# Mutations in a nanobody directed at a sand fly he1 protein

The target was the putative major epididymal secretory protein he1 from Phlebotominae.

Target sequence: MLRYLILAAFIPAILATEGVTTCAAGHDSPIQVTVEGCPVAPCDITLGGEAIMRVVFQAYQDIPSFSPRTIAFLLGIPVPYTLPPEIVNHACDHLEDGECPIPYGTVVTYVFRLPVGPNYPPTNNLQIELSLMDPSNNVINCVRVPINAVP

Starting nanobody, numbered sequentially along the chain: QVQLVESGGGLVQAGGSLRLSCAASGSIFSILSMGWYRQAPGKERELVAAIFSTGRITYADSVKGRFTISRDNAKNTVYLQMNSLKPEDTAVYYCNFKVRISERYRGLIERYWGKGTPVTVSS

In silico complex, binder last:
């Protein structure tokens, strides 16, 4: 009776994007990755636009600061892509529910922007590898997200 | 544009108390966090305390048990109650808000700073 009456259907249905994968080399994965507007990968990103990725992770040590590193792959081969410096250098400002330094054991959400310039060719079947890096260049966690760059 | 107005700093003897406040005005879609940083002469700016939209609170280790952060969401105001003050707490204290300005840019988080309010703790 009580279980039936708990219509907690008002819990937000903010689900992880299906189809994200692990990185090679056995790096830790985030707890959850959500690409806005993309319930199932591959995620379409309009040329000249950007993807917004919410990356939930736990600090397994104190993290004084961190930065994103992105590698794009086409058919397993790295292709040129460079994150703008303002995204790389200000990741701590983009924690929704945390501040740097991030204490051991804290769960935080990083809002990562992935811009795609208007001059890139339309391309299907890209893999975007996102690594979060500590100041010593150790990988905190890593995830791969299939994307399409669309007109 | 968002503006932050701080008050409550000053000179106090060691062991004393001060209460800082900071109010935000301007066009804000939602507030993600409110907090306090401080910068002592010759040192880097450091986090003191933050309160998040969920109600979760974090403190720097150096102030735990002595400082209390609180908020009044109706007034877009954050407070820092500073008790048992030590000379090491002497710094300029900056309030800080992380906000969304517009629904259109939901992923965009902007950070705003107050001008700072000096706190001096004499021995």
């Amino acid at each position: 009776m009580l279980r039936y009456l708990i219509l907690a259907a008002f819990i937000p249905a903010i689900l992880a994007t299906e189809g994200v994968t692990t990185c090679a080399a056995g790096h830790d994965s985030p707890i959850q990755v959500t690409v806005e507007g993309c319930p199932v990968a591959p995620c379409d990103i309009t040329l000249g636009g950007e993807a917004i990725m919410r990356v939930v992770f736990q600090a397994y040590q104190d993290i004084p600061s961190f930065s994103p590193r992105t590698i794009a792959f086409l058919l397993g081969i790295p292709v040129p892509y460079t994150l703008p410096p303002e995204i790389v250098n200000h990741a701590c400002d983009h924690l929704e529910d945390g501040e740097c330094p991030i204490p051991y054991g804290t769960v935080v959400t990083y809002v990562f922007r992935l811009p795609v310039g208007p001059n890139y060719p339309p391309t299907n079947n890209l893999q975007i590898e996102l690594s979060l890096m500590d100041p010593s260049n150790n990988v905190i966690n890593c995830v791969r997200v299939p994307i399409n760059a669309v007109p | 544009q968002v503006q932050l107005v701080e008050s409550g700093g000053g000179l106090v003897q060691a062991g004393g108390s001060l209460r800082l406040s900071c109010a935000a005005s301007g066009s804000i879609f939602s507030i993600l966090s409110m907090g306090w940083y401080r910068q002592a002469p010759g040192k880097e700016r450091e986090l003191v305390a933050a309160i998040f939209s969920t109600g979760r609170i974090t403190y720097a280790d150096s102030v735990k048990g002595r400082f209390t952060i609180s908020r009044d969401n109706a007034k877009n105001t954050v407070y820092l109650q500073m008790n048992s003050l030590k000379p090491e707490d002497t710094a300029v204290y900056y309030c800080n808000f992380k906000v969304r300005i517009s629904e259109r840019y939901r992923g965009l988080i902007e950070r705003y700073w107050g001008k700072g309010t000096p706190v001096t703790v004499s021995s």

All structures and binding outcomes described here were predicted by computation, and none was measured.

## Step 1: R104L and Y105N

The mutations R104L and Y105N replaced two CDR3 residues that had no consistent contact with the target. Their predicted effect was positive, and both were kept. L104 remained free of the target, N105 grazed target E50 and I52, and binder I109 stopped packing against target E96. These contacts did not explain the gain.

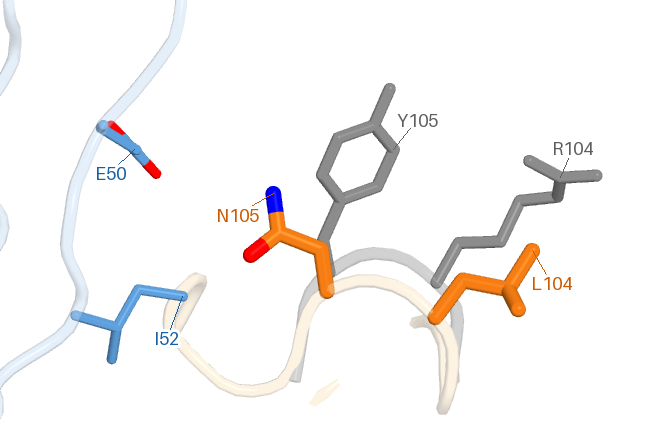
R104L and Y105N near target E50 and I52, with old side chains in gray, new ones in orange and target residues in blue. In every panel, a dashed line is a polar contact in that particular model; a bond that most other predictions lack is treated as absent in the text.

## Step 2: T58Q

In CDR2, T58Q lengthened a residue that only brushed target P103. The calculation favored this variant, which became the best design so far. Q58 hydrogen-bonded to the backbone of target E99 and P101 and lay against E99, as binder Y37 now also did. Glutamine probably reached main-chain groups that were too distant for threonine.

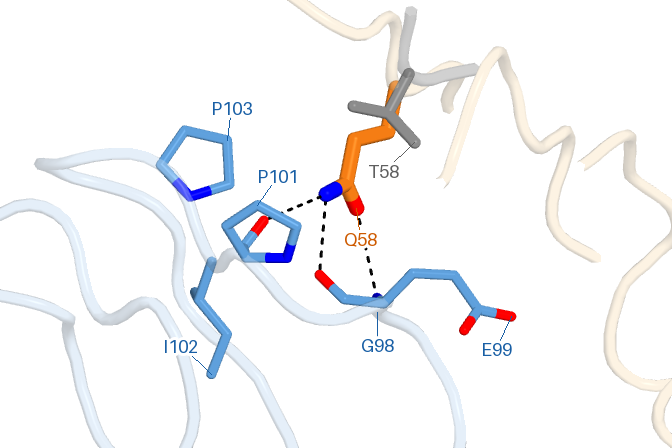
T58Q beside target G98, E99, P101, I102 and P103.

## Step 3: L32F, Q58D and R111K

This step combined L32F, at a CDR1 residue grazing target E96, with Q58D and R111K. Q58 held the target backbone, while R111 in CDR3 formed salt bridges with target D93 and E99. The variant was strongly disfavored and could not be placed reliably on the target. Aspartate may have been repelled by the acidic loop, and lysine may have failed to span both carboxylates, but the effects could not be separated.

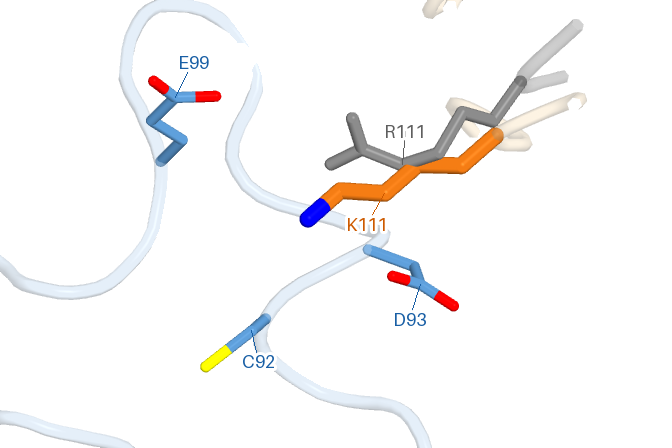
R111K beside target C92, D93 and E99.

## Step 4: R111Y

R111Y alone replaced the arginine bridging target D93 and E99. The result was a far poorer predicted binder, with no dependable model of the complex. The likely cause was that a neutral tyrosine could form neither salt bridge.

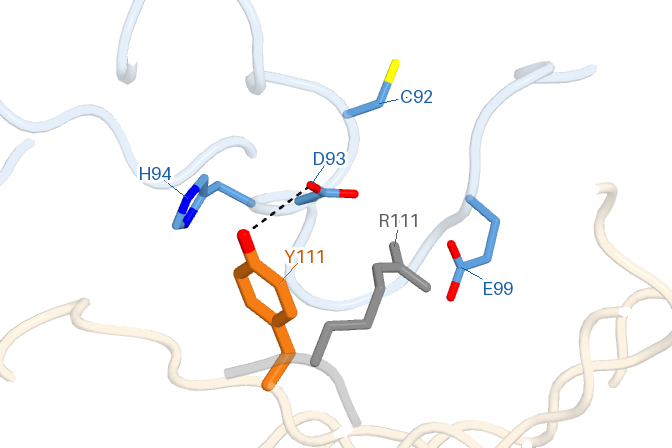
R111Y with target C92, D93, H94 and E99.

## Step 5: Q58N and G107Y

Q58N shortened the amide bonded to target E99 and P101, and G107Y enlarged a CDR3 residue lightly touching target I52, V111 and R113. The predicted effect was negative. Y107 hydrogen-bonded to target E36 and rested against E36, I52 and R54, but N58 lost the backbone bonds. The new contacts may not have repaid that loss, or the tyrosine may have carried its own cost.

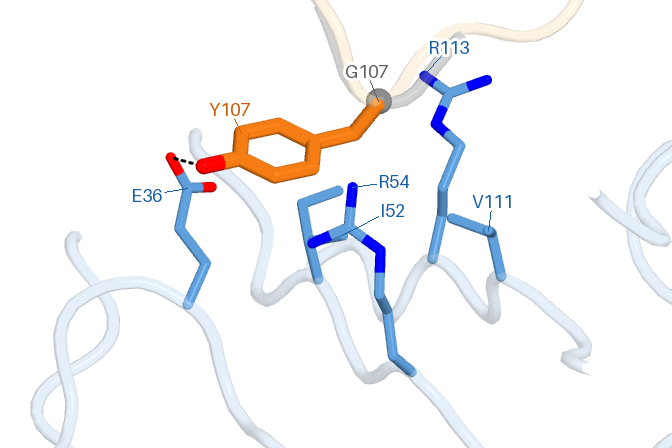
G107Y among target E36, I52, R54, V111 and R113.

## Step 6: Q58H and L108W

Q58H replaced the backbone-binding glutamine, and L108W a CDR3 leucine resting on target R113. The calculation strongly disfavored the pair. H58 lay against target P103 without hydrogen bonds, and W108 scarcely met R113. Neither ring appeared to fit as the original side chain had, although their shares of the loss were unknown.

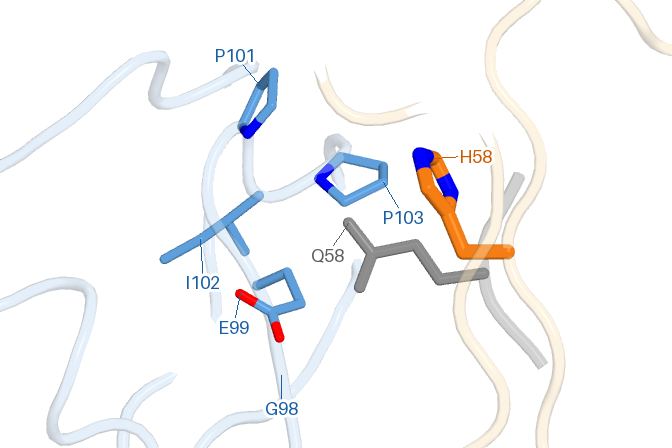
Q58H beside target G98, E99, P101, I102 and P103.

## Step 7: L32D and R100V

Both L32D and R100V altered residues facing target E96, which L32 brushed and R100 of CDR3 held in a salt bridge. The variant was a poorer predicted binder. D32 pressed against E96, V100 made no lasting contact, and binder I109 lost its packing against target H94 and V111. Exchanging a positive neighbor of E96 for a negative one probably outweighed new bonds from binder T54 and R56 to target D97.

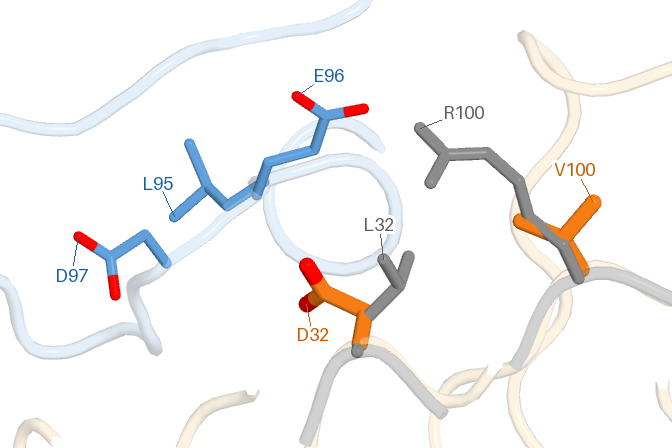
L32D and R100V near target L95, E96 and D97.

## Step 8: S30E, T54S and I101L

S30E, T54S and I101L changed one residue in each CDR, none in regular contact with the target. The combination was favored by the calculation, and all three mutations joined the best design so far. The new residues made no regular contacts either, and binder Y37 lost its packing against target E99, so the interface offered no explanation. An indirect effect on loop shape was possible.

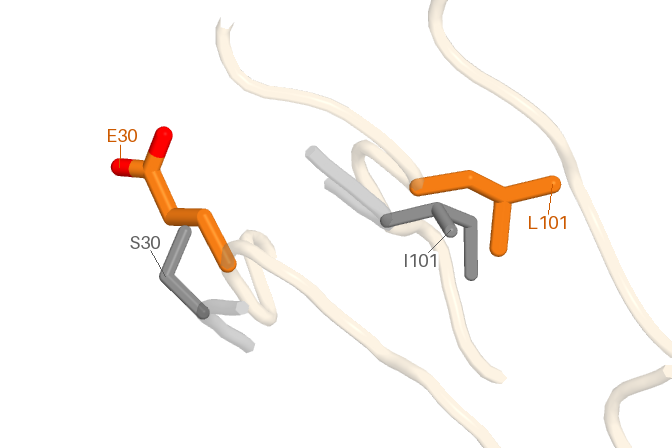
S30E and I101L, with no target residue near enough to be drawn.

## Step 9: S54Y, Q58F and I109S

S54Y, Q58F and I109S were introduced together. S54 had no stable partner, Q58 engaged target E99, P101 and P103, and I109 in CDR3 lay against target H94 and V111. The predicted effect was strongly negative, and no reliable pose emerged. Phenylalanine lacked glutamine's hydrogen-bonding groups and serine lacked isoleucine's nonpolar bulk, either of which could have contributed.

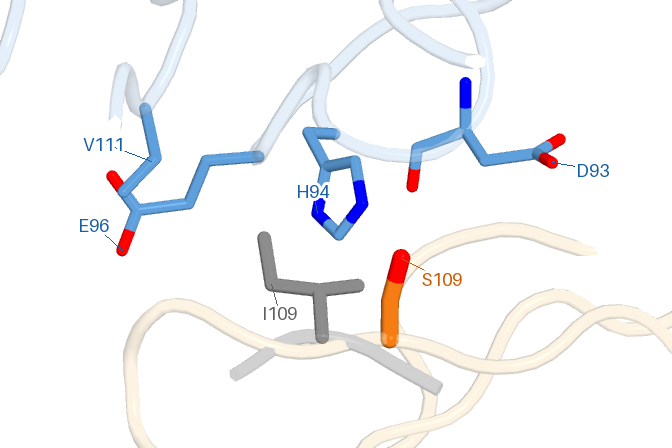
I109S with target D93, H94, E96 and V111.

## Step 10: Q58Y, K98H and N105V

Q58Y, K98H and N105V replaced the backbone-binding glutamine, a CDR3 lysine and the asparagine grazing target E50 and I52. The lysine paired with target E99 and hydrogen-bonded to the backbone of target L95 and G98. This variant was a much poorer predicted binder, and its position on the target was uncertain. A shorter, mostly neutral histidine was unlikely to reproduce the lysine's bonds, though the other mutations may also have mattered.

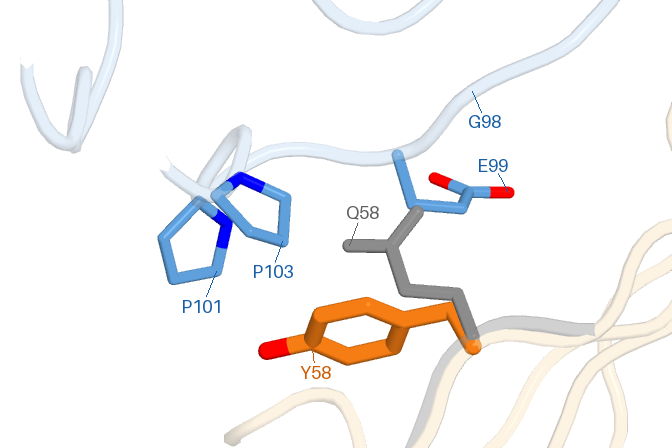
Q58Y, overlaid on the earlier design's pose, with target G98, E99, P101 and P103.

## Step 11: I109V and R111H

I109V trimmed the side chain lying on target H94 and V111, while R111H replaced the partner of target D93 and E99. The pair was heavily disfavored by the calculation. V109 made only glancing contacts, and H111 touched D93 and bonded to its backbone but formed no salt bridge. Looser packing and lost charge pairing were both plausible causes.

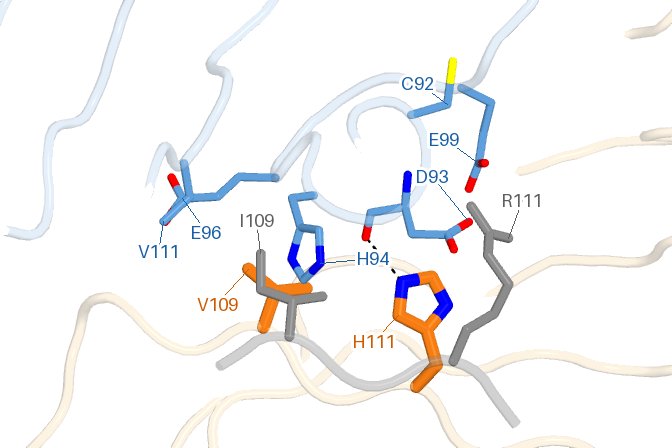
I109V and R111H near target D93, H94, E96, E99 and V111.

## Step 12: A50N and S54N

A50N and S54N placed asparagines in CDR2, where A50 just reached target E99 and S54 had no persistent contact. The predicted effect was negative. N54 remained unengaged, while N50 packed against E99 and hydrogen-bonded to it. Binder L47 and Q58 lost their contacts with that glutamate, suggesting that N50 displaced existing partners from a crowded site.

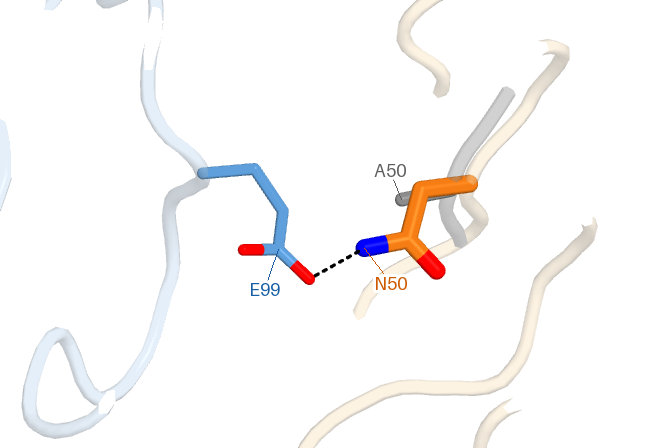
A50N next to target E99.

## Step 13: R111Y

R111Y again replaced the arginine paired with target D93 and E99, now in the design carrying the step 8 mutations. The calculation strongly disfavored it. This time the contacts could be read: Y111 rested on D93 and hydrogen-bonded to E99, while binder Q58 no longer packed against E99. Neutral contacts with the same acids were apparently no substitute for salt bridges.

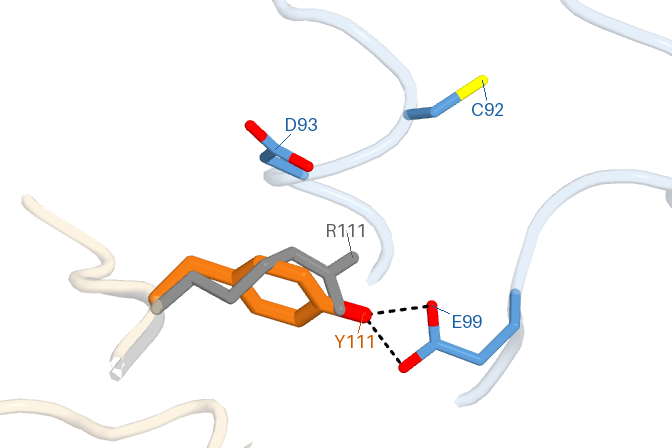
R111Y beside target C92, D93 and E99.

## Step 14: I109N

I109N put a polar side chain of similar size in place of the isoleucine on target H94 and V111. The variant was a far poorer predicted binder. N109 only skimmed target D93, H94 and L95, and a new backbone hydrogen bond between binder R106 and target R54 did not compensate. This single mutation pointed to a need for nonpolar packing here.

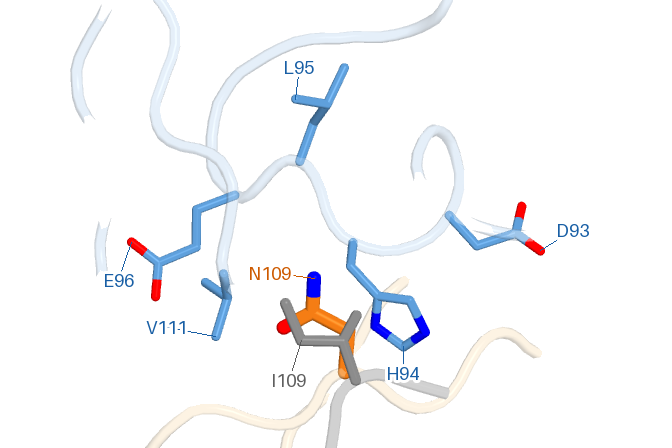
I109N among target D93, H94, L95, E96 and V111.

## Step 15: S33L and K98R

S33L enlarged a CDR1 residue grazing target E99, and K98R replaced the lysine bonded to target L95, G98 and E99. The predicted effect was large and negative. Yet L33 packed against E99, and R98 kept the lysine's partners while adding backbone bonds to target C92 and D93. Only the packing of binder Q58 against E99 was lost, so the contacts explained little. Two larger side chains may have strained the fit.

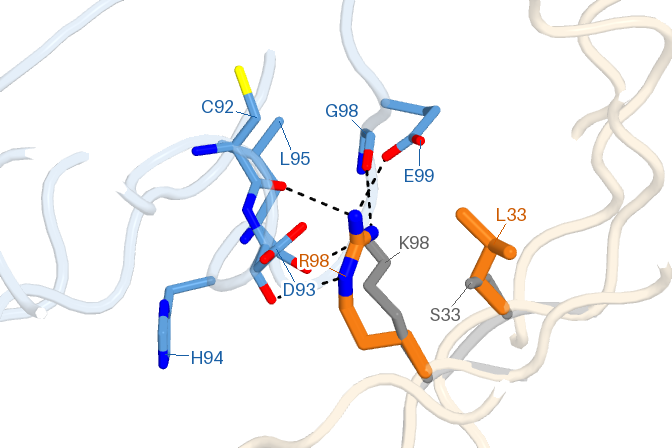
S33L and K98R with target C92, D93, L95, G98 and E99.

## Step 16: S54T and Q58N

S54T restored threonine at a position without regular contacts, and Q58N shortened the side chain bonded to target E99 and P101. The calculation disfavored the variant. T54 found no partner and N58 merely brushed target P101 and P103, although binder L32 settled against target E96. As in step 5, asparagine seemed too short to bond to the backbone.

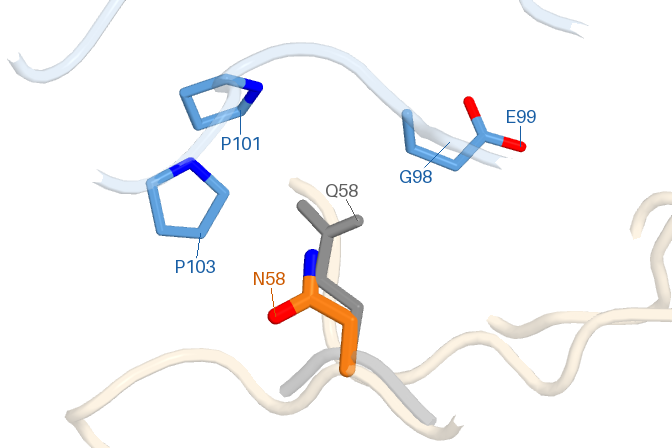
Q58N beside target G98, E99, P101 and P103.

## Step 17: S33V

S33V alone replaced the serine at the edge of target E99. Predicted binding was essentially unchanged, and the mutation was not kept. V33 packed against E99, binder L32 against target E96, and binder K98 gained contacts with target C92 and D93. Binder Q58, however, lost its hold on E99, so gains and losses may have cancelled.

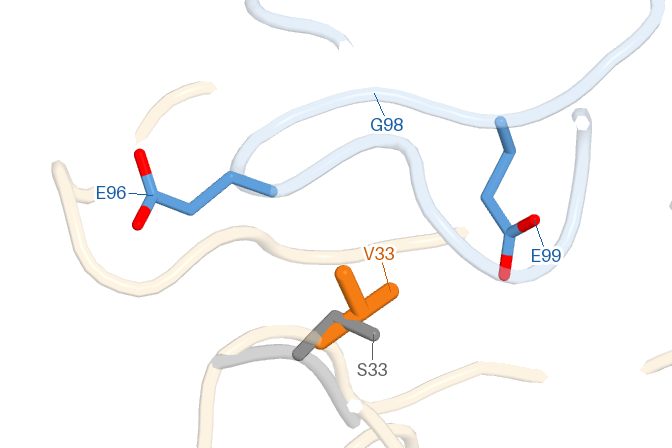
S33V near target E96, G98 and E99.

## Step 18: S33A and Q58T

S33A trimmed the serine grazing target E99, while Q58T returned the backbone-binding position to its starting residue. The result was a poorer predicted binder. A33 still touched E99 lightly, but T58 had no lasting contact. Together with step 2, this made the loss of glutamine the likelier cause.

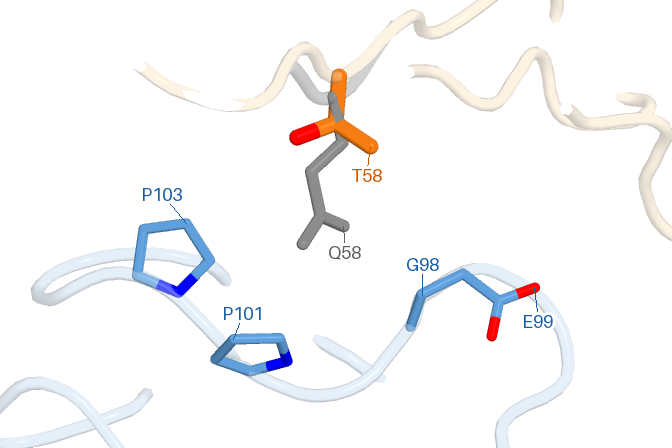
Q58T beside target G98, E99, P101 and P103.

## The design carrying S30E, T54S, T58Q, I101L, R104L and Y105N

The best design overall was that of step 8, which included the mutations of steps 1 and 2. It was a far better predicted binder than the starting nanobody, and its interface was modelled with confidence.

Final sequence: QVQLVESGGGLVQAGGSLRLSCAASGSIFEILSMGWYRQAPGKERELVAAIFSSGRIQYADSVKGRFTISRDNAKNTVYLQMNSLKPEDTAVYYCNFKVRLSELNRGLIERYWGKGTPVTVSS

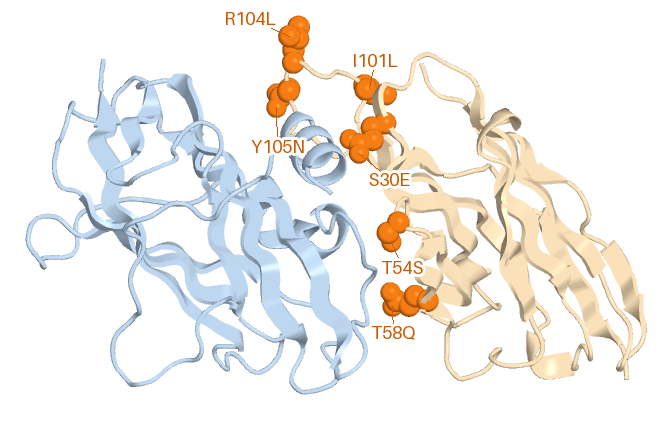
The final complex, with the target in pale blue, the binder in pale orange and side chains that differ from the start as orange spheres.

The predictions favored a binder that met the acidic target stretch from D93 to E99 with well-placed positive charges. Binder R111 bridged D93 and E99, K98 held E99 and the nearby backbone, and R100 paired with E96. The evidence was firmest for R111, since the other two were changed only in combinations.

The calculation also favored glutamine at binder position 58, long enough to hydrogen-bond to the target backbone, and nonpolar isoleucine at 109, against target H94 and V111. Binder L108 rested on target R113, while binder Y37, L47, F52 and R56 lined target D97 to E99 but were never varied.

The changes to avoid, by these predictions, were removing the positive charges, placing shorter or aromatic residues at binder position 58, and making position 109 polar. Extra bulk around target E99 was neutral at best, even when it added contacts, and each such variant gave up a contact already in place.